Interviewer: How does a small protein grip a surface where greasy side chains lie among exposed backbone and polar groups that water already satisfies? That is the problem on this SGNH hydrolase-type esterase domain-containing protein from Pseudomonadota.

The target is: MAHIVLLGDSIFDNAPYVPAGTEVQARLQSLSGRPHRVSLLARDGSVLADMAAQVARLRELPEPADWLVASCGGNDVLGLVGAMHSPVSTVLEAAELLAAWQAGFRCAYRDMLDLLLAQGSPVAVATIYDAVPGLSPGLRTALAPFNDVILREAVLRRVPVIDLRVVCADAGDYASSSPIEPSAQGGQKIAAAIGELVHAQSPEAAHTLVYGSAAP

The starting minibinder, 71 residues long, is: MPLVEDENGKKYFVFNLETMPKEFAEFLLKIFSAMKGFRGFSEESKNLLVKHLKDYLEKGIKPIVYIPKKD

Modelled complex:
Amino acid sequence: MAHIVLLGDSIFDNAPYVPAGTEVQARLQSLSGRPHRVSLLARDGSVLADMAAQVARLRELPEPADWLVASCGGNDVLGLVGAMHSPVSTVLEAAELLAAWQAGFRCAYRDMLDLLLAQGSPVAVATIYDAVPGLSPGLRTALAPFNDVILREAVLRRVPVIDLRVVCADAGDYASSSPIEPSAQGGQKIAAAIGELVHAQSPEAAHTLVYGSAAP
Amino acid sequence: MPLVEDENGKKYFVFNLETMPKEFAEFLLKIFSAMKGFRGFSEESKNLLVKHLKDYLEKGIKPIVYIPKKD
Repeated sequence: MAHIVLLGDSIFDNAPYVPAGTEVQARLQSLSGRPHRVSLLARDGSVLADMAAQVARLRELPEPADWLVASCGGNDVLGLVGAMHSPVSTVLEAAELLAAWQAGFRCAYRDMLDLLLAQGSPVAVATIYDAVPGLSPGLRTALAPFNDVILREAVLRRVPVIDLRVVCADAGDYASSSPIEPSAQGGQKIAAAIGELVHAQSPEAAHTLVYGSAAP
Repeated sequence: MPLVEDENGKKYFVFNLETMPKEFAEFLLKIFSAMKGFRGFSEESKNLLVKHLKDYLEKGIKPIVYIPKKD
């Protein structure tokens, strides 16, 4: 029985948005054939800068983690979304704004990822899902630079990735009460992907594996 | 992250309601009203943003909202 510690934001801390027992933590704890011990340090609304406080709480857990699984960064990008409706003179100007935002995100993501890796347990990270109901195609495209950071930093550190863009590809995967949160359906898919990663992933793997199963 | 800076280096998130589609304002209102602690800015700032989004949707008031970045 692996001890899985969930860090980050409401992608993992989604209990307020779904019926009891259908949140990601509960689904992962009760996966058929592979029960896991799951500790939830993730907190709704967290940004990358909050991860140090969550990591500090690892020492409060009664057992060491076999896996640290982090989903964070979406709230950092959410804070930028208001600026996406500001006028620009050229397409290149818009791309330069995204590049500048990406650079800031990269610094914060590196700090978080390096901190997680310093704890000594195996680390996995999730991308920021983009099939969110209500996002225009342009806003979905604007997420790509930030997911490129996540993928690139994970590859450089040989950290496995759960690609939530593939895992949560359906509108039904998002909560009706808040469309940026996983629904009961999305939570089941996320839990299954985490369980698959923990089962299949070697801590000594020489290459980053990307997990994108979208099993119904 | 390109935030707007004032002359003292203080950074702000910008929510431009002058150009924001009403459908997207409804999307943001739903998200920020439901969220139990957005840590990118204070709870006071979140409540101010929610108020501006409501005024936009109900009364057509279209400010550019500047929200201080936390930390």

Designer: It has to cover nonpolar surface while replacing the hydrogen bonds of any water it displaces. All structures and binding outcomes here are computed, not measured. Each design is made from, and compared with, the best so far, the incumbent.

Interviewer: What does the binder substitution L28->Q do to complex formation?

Designer: Complex formation is predicted to be disfavoured. L28, on the binder's first helix, only grazes the target's V81, yet with glutamine no reliable binding pose emerges. A polar amide probably suits this nonpolar spot poorly. The start remains the incumbent.

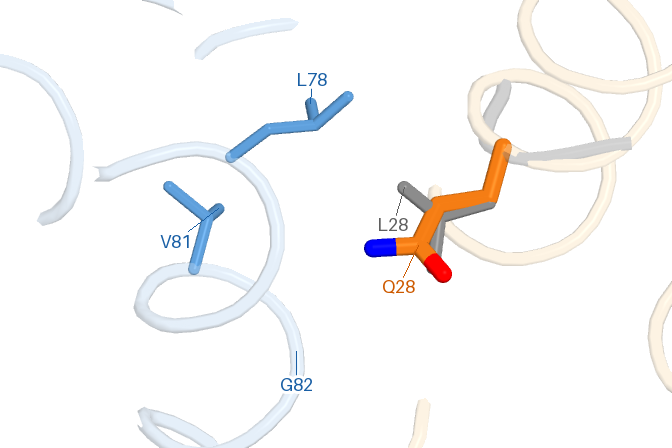
L28->Q beside target L78, V81 and G82, with the old side chain gray, the new one orange and target residues blue. Throughout, dashed lines are the polar contacts of just the one model drawn; the text counts only contacts that most of the models share.

Interviewer: Do L3->M and K36->I together make the binder stickier?

Designer: No, it is predicted to be about equally sticky. Both sit in loops. M3 loses leucine's faint contact with target L80, while I36 still rests against target P16 and adds a backbone hydrogen bond to D44. Binder P2 and N16 gain contacts too, without a net benefit, so neither substitution is kept.

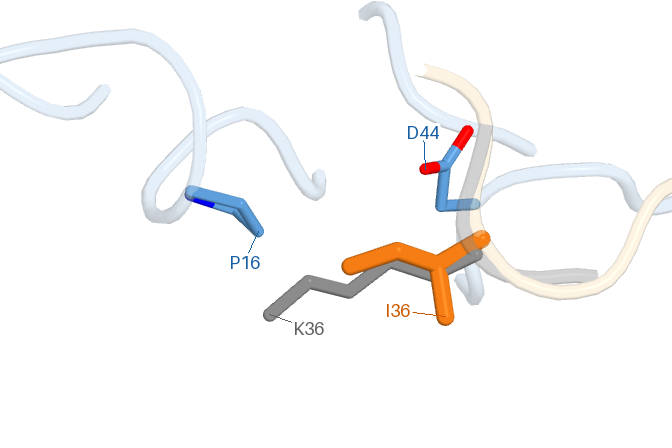
K36->I with target P16 and D44.

Interviewer: Does L28->I reduce affinity?

Designer: No, predicted affinity seems steady. Isoleucine brushes target V81 as leucine does, although binder V14 loses its backbone hydrogen bond with target A83. A similar aliphatic side chain appears acceptable, but leucine stays.

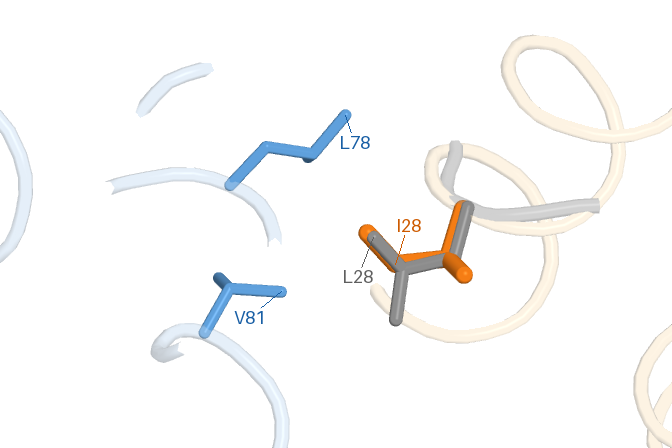
L28->I with target L78 and V81.

Interviewer: Does F27->N leave binding better or worse than the incumbent's?

Designer: Far worse, by prediction. From the first helix, F27 lies against target V132, G134, L135 and P179. With asparagine the binder cannot be placed with confidence, presumably because a small amide cannot cover that nonpolar loop surface as a ring does.

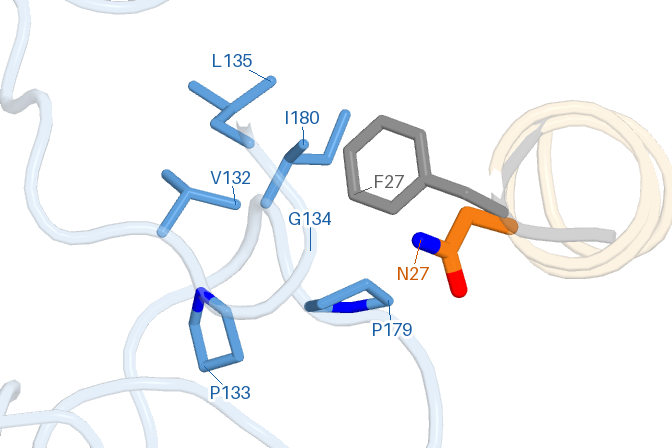
F27->N, laid onto the earlier design's pose, with target V132, P133, G134, L135, P179 and I180.

Interviewer: What do L3->I and L28->R do to the strength of the complex?

Designer: They are predicted to weaken it greatly. The two leucines lightly touch target L80 and V81, respectively, and the variant has no dependable pose. A charge in the greasy surroundings of position 28 is a plausible cause, but the two substitutions cannot be separated.

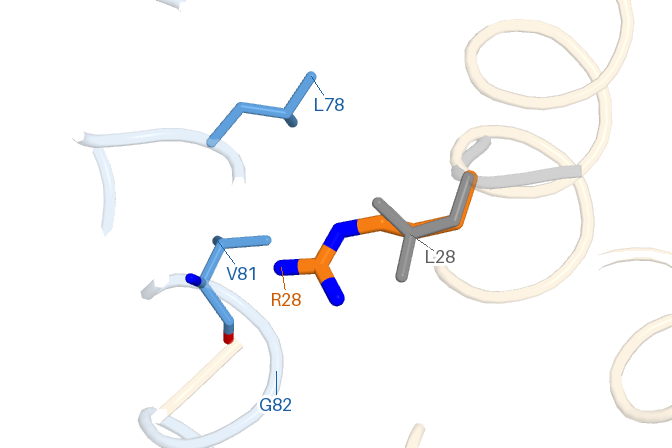
L28->R, laid onto the earlier design's pose, with target L78, V81 and G82.

Interviewer: Predict the effect of A34->I on complex formation.

Designer: It is predicted to be disfavoured. A34, on the first helix, skims target Y17, S177 and S178, and isoleucine leaves the pose uncertain. Its branching next to the backbone may fit awkwardly here, so alanine stays.

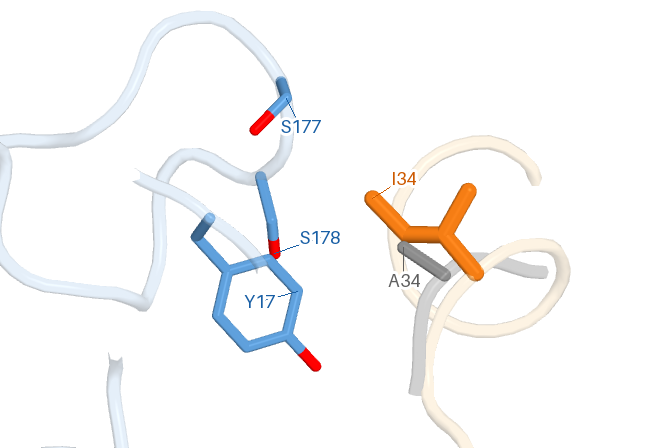
A34->I with target Y17, S177 and S178.

Interviewer: Does F38->R make the binder stickier?

Designer: No, about equally sticky in the prediction. The binder's loop residue F38 leans on target N75, whereas arginine just reaches target G45. The ring seems dispensable in this setting, but arginine offers no advantage and is dropped.

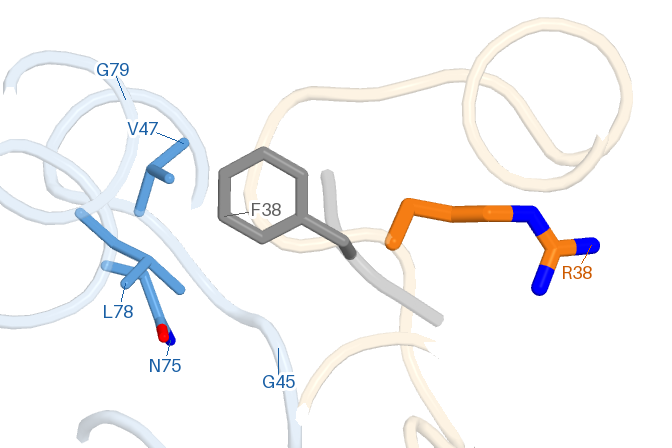
F38->R with target G45, V47, N75, L78 and G79.

Interviewer: Do F24->W and R39->F reduce affinity?

Designer: Yes, predicted affinity seems to decrease. F24, on the first helix, contacts target V81, H85 and L139. The loop residue R39 pairs its backbone with target G45 and lies against D50. The variant has no convincing pose. Either new ring could be a poor fit, and this design cannot tell us which.

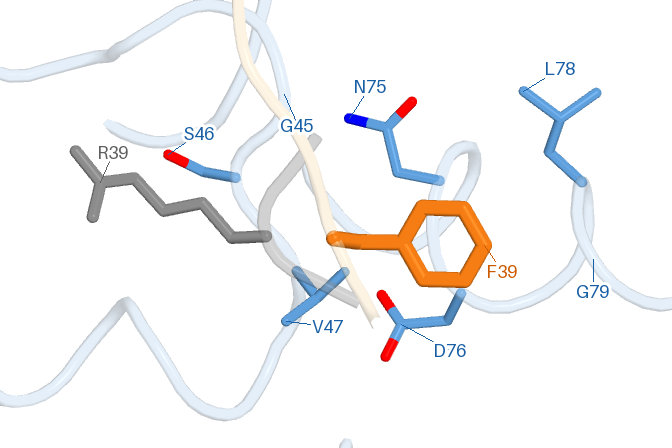
R39->F with target G45, S46, V47, N75, D76, L78 and G79.

Interviewer: Is binding better or worse with L28->W?

Designer: Much worse, as modelled. Leucine's light touch on target V81 gives way to an unresolved pose. Tryptophan is hydrophobic but probably too bulky. Taken with the other variants here, that suggests a space suited to a medium aliphatic side chain.

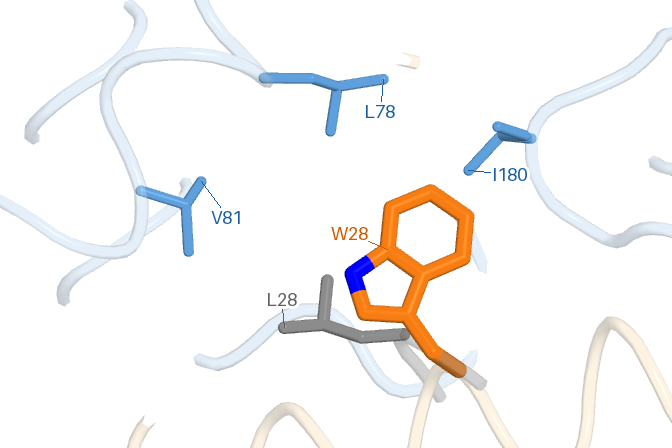
L28->W with target L78, V81 and I180.

Interviewer: What do A34->F and F38->T do to the complex's strength?

Designer: Nothing notable is predicted. F34 settles against target S177, while T38 trades packing on target N75 for glancing contacts with G45 and D50. A gain might offset a loss, or both might be neutral. Since phenylalanine is accommodated at 34, size alone seems not to explain the isoleucine result. Neither substitution carries forward.

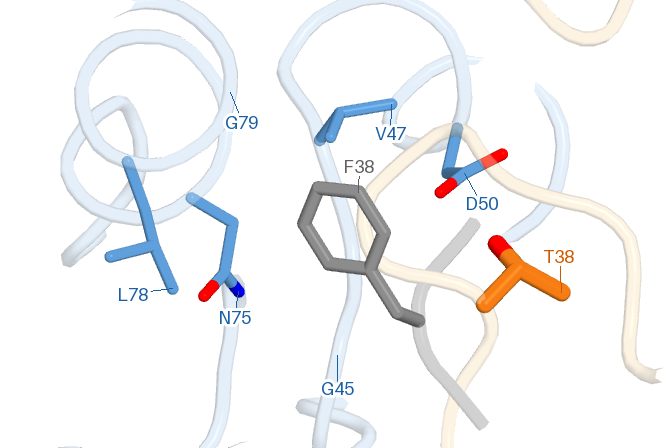
F38->T with target G45, V47, D50, N75, L78 and G79.

Interviewer: How does I31->S affect complex formation?

Designer: Formation is predicted to be disfavoured. I31, a helical turn beyond F27, nestles against target P179 and I180. Serine yields no trustworthy pose, probably because it is too short and polar to cover that hydrophobic pair.

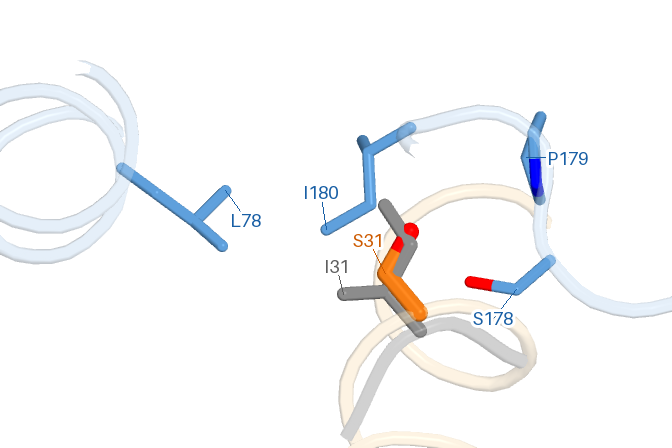
I31->S with target L78, S178, P179 and I180.

Interviewer: Does F24->D make the binder stickier?

Designer: Yes, it is predicted to be stickier. Phenylalanine offers only packing, against target V81, H85 and L139. Aspartate stays against H85 and forms hydrogen bonds to both H85 and S136, so the gain plausibly comes from satisfying polar groups that the ring cannot.

Other contacts shift as well. Binder N16 and M20 replace T19 and P21 in packing against target H85, binder P2 gains target L80, and binder F27 loses target P179. This design becomes the incumbent.

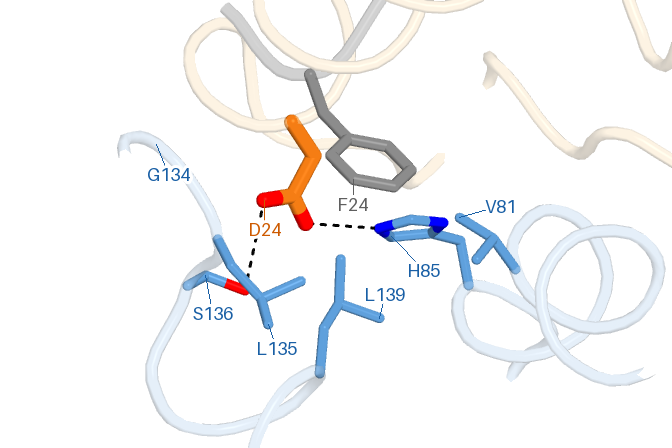
F24->D with target V81, H85, G134, L135, S136 and L139.

Interviewer: Does F15->N reduce affinity?

Designer: Yes, predicted affinity seems to fall sharply. F15, on the binder's second strand, covers target G82, which asparagine hardly reaches. Binder P2 and F13 also lose their packing against target W101 and G79. Glycine leaves room for a ring to lie close to the backbone, and that fit may steady the neighbouring contacts. F15 stays.

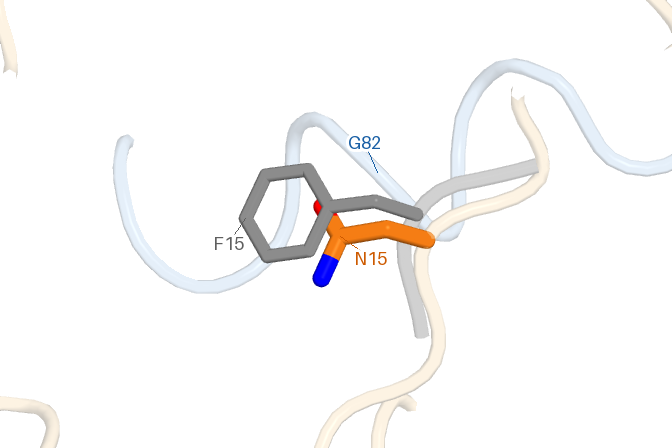
F15->N with target G82.

Interviewer: Tell me whether M1->E with G40->L leaves binding better or worse.

Designer: Better, by prediction. Neither original loop residue makes a steady target contact. Now E1 grazes target W101 and L40 sits against target V47. Binder F15, F38 and R39 gain packing on target V81, L78 and V47, respectively, and R39 is no longer near the like charge of target R43. Binder V14 loses its backbone bond to target A83, and binder N16 its packing on target H85.

Covering V47 with leucine is an appealing explanation, but neither substitution is tested alone. Both enter the incumbent.

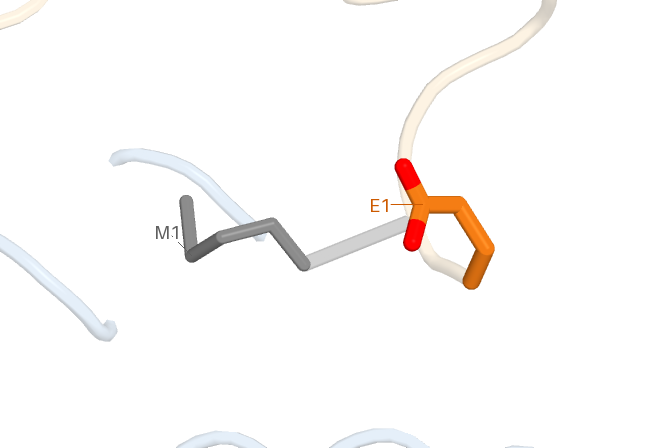
M1->E, with the old binder laid onto the new pose and no target residue close enough to draw.

Interviewer: What does P2->V do to the strength of the complex?

Designer: Nothing notable, as computed. In the binder's opening loop, valine meets target L80 and W101 just as proline does. Either compact nonpolar residue seems to serve, and proline is retained.

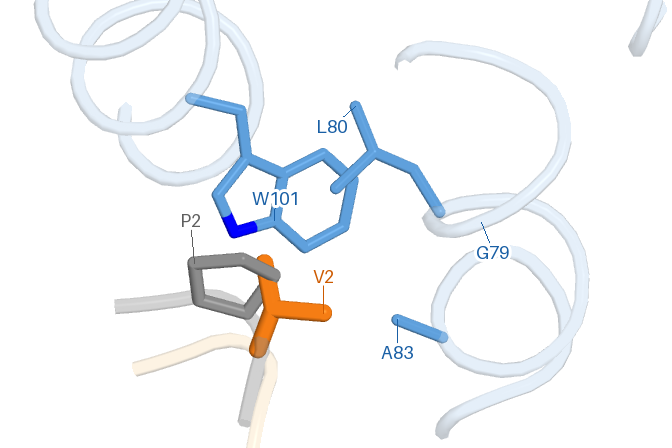
P2->V with target G79, L80, A83 and W101.

Interviewer: Predict the outcome of R39->S for complex formation.

Designer: Complex formation is predicted to be favoured. In the incumbent, arginine lies along target G45, S46, V47 and D50, with a backbone hydrogen bond to G45 and a salt bridge to D50. Serine keeps the backbone bond and the V47 contact, adds a hydrogen bond to G45's backbone, and replaces the salt bridge with a hydrogen bond to D50.

A short hydroxyl side chain may satisfy these groups without the cost of immobilising a long, flexible one. S39 joins the incumbent.

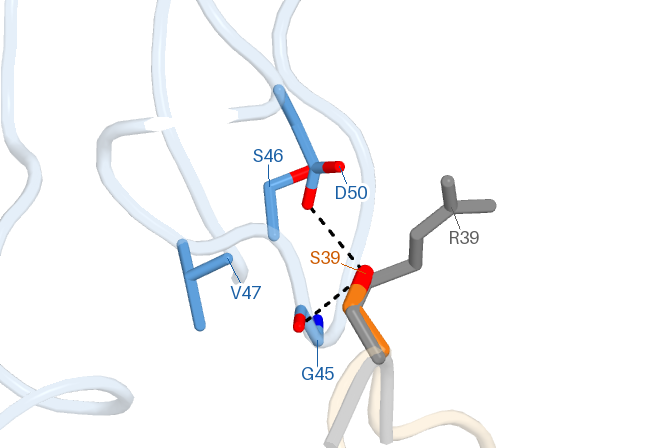
R39->S with target G45, S46, V47 and D50.

Interviewer: Does K30->M make the binder stickier?

Designer: No, it is expected to be about equally sticky. On the first helix, methionine preserves lysine's packing against target P179 but loses the hydrogen bond to the backbone of target S176. That bond may be worth little in competition with water. Lysine stays.

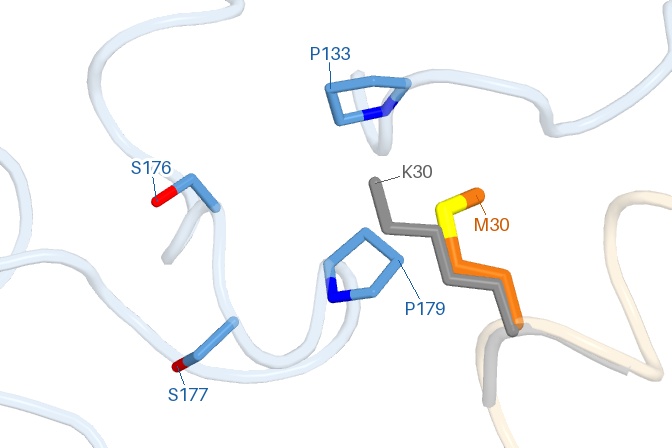
K30->M with target P133, S176, S177 and P179.

Interviewer: Which design ranks best overall?

Designer: The one carrying M1->E, F24->D, R39->S and G40->L. It is predicted to bind far better than the start, and its interface is modelled with confidence.

Its sequence is: EPLVEDENGKKYFVFNLETMPKEDAEFLLKIFSAMKGFSLFSEESKNLLVKHLKDYLEKGIKPIVYIPKKD

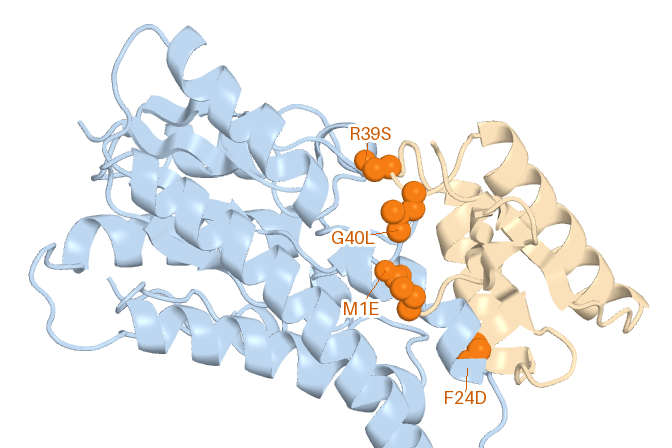
The whole final complex, with the target pale blue, the binder pale orange and side chains that differ from the start as orange spheres.

Interviewer: So what does this target want from a binder?

Designer: The predictions favour a nonpolar core to the interface: rings at binder positions 15 and 27, over target G82 and the V132 to L135 loop, and aliphatic side chains at 28 and 31, against target V81 and the P179 and I180 pair. Beside that core they favour short hydrogen-bonding residues, aspartate at 24 for target H85 and S136, and serine at 39 for target G45 and D50. Leucine at 40, against target V47, is favoured in combination with glutamate at 1. Binder positions 2, 30 and 38 tolerate the alternatives tried.

They disfavour small polar replacements at 15, 27 and 31, polar or oversized residues at 28, and isoleucine at 34. Light contact, as at 28 and 34, does not mean that a position is free to change.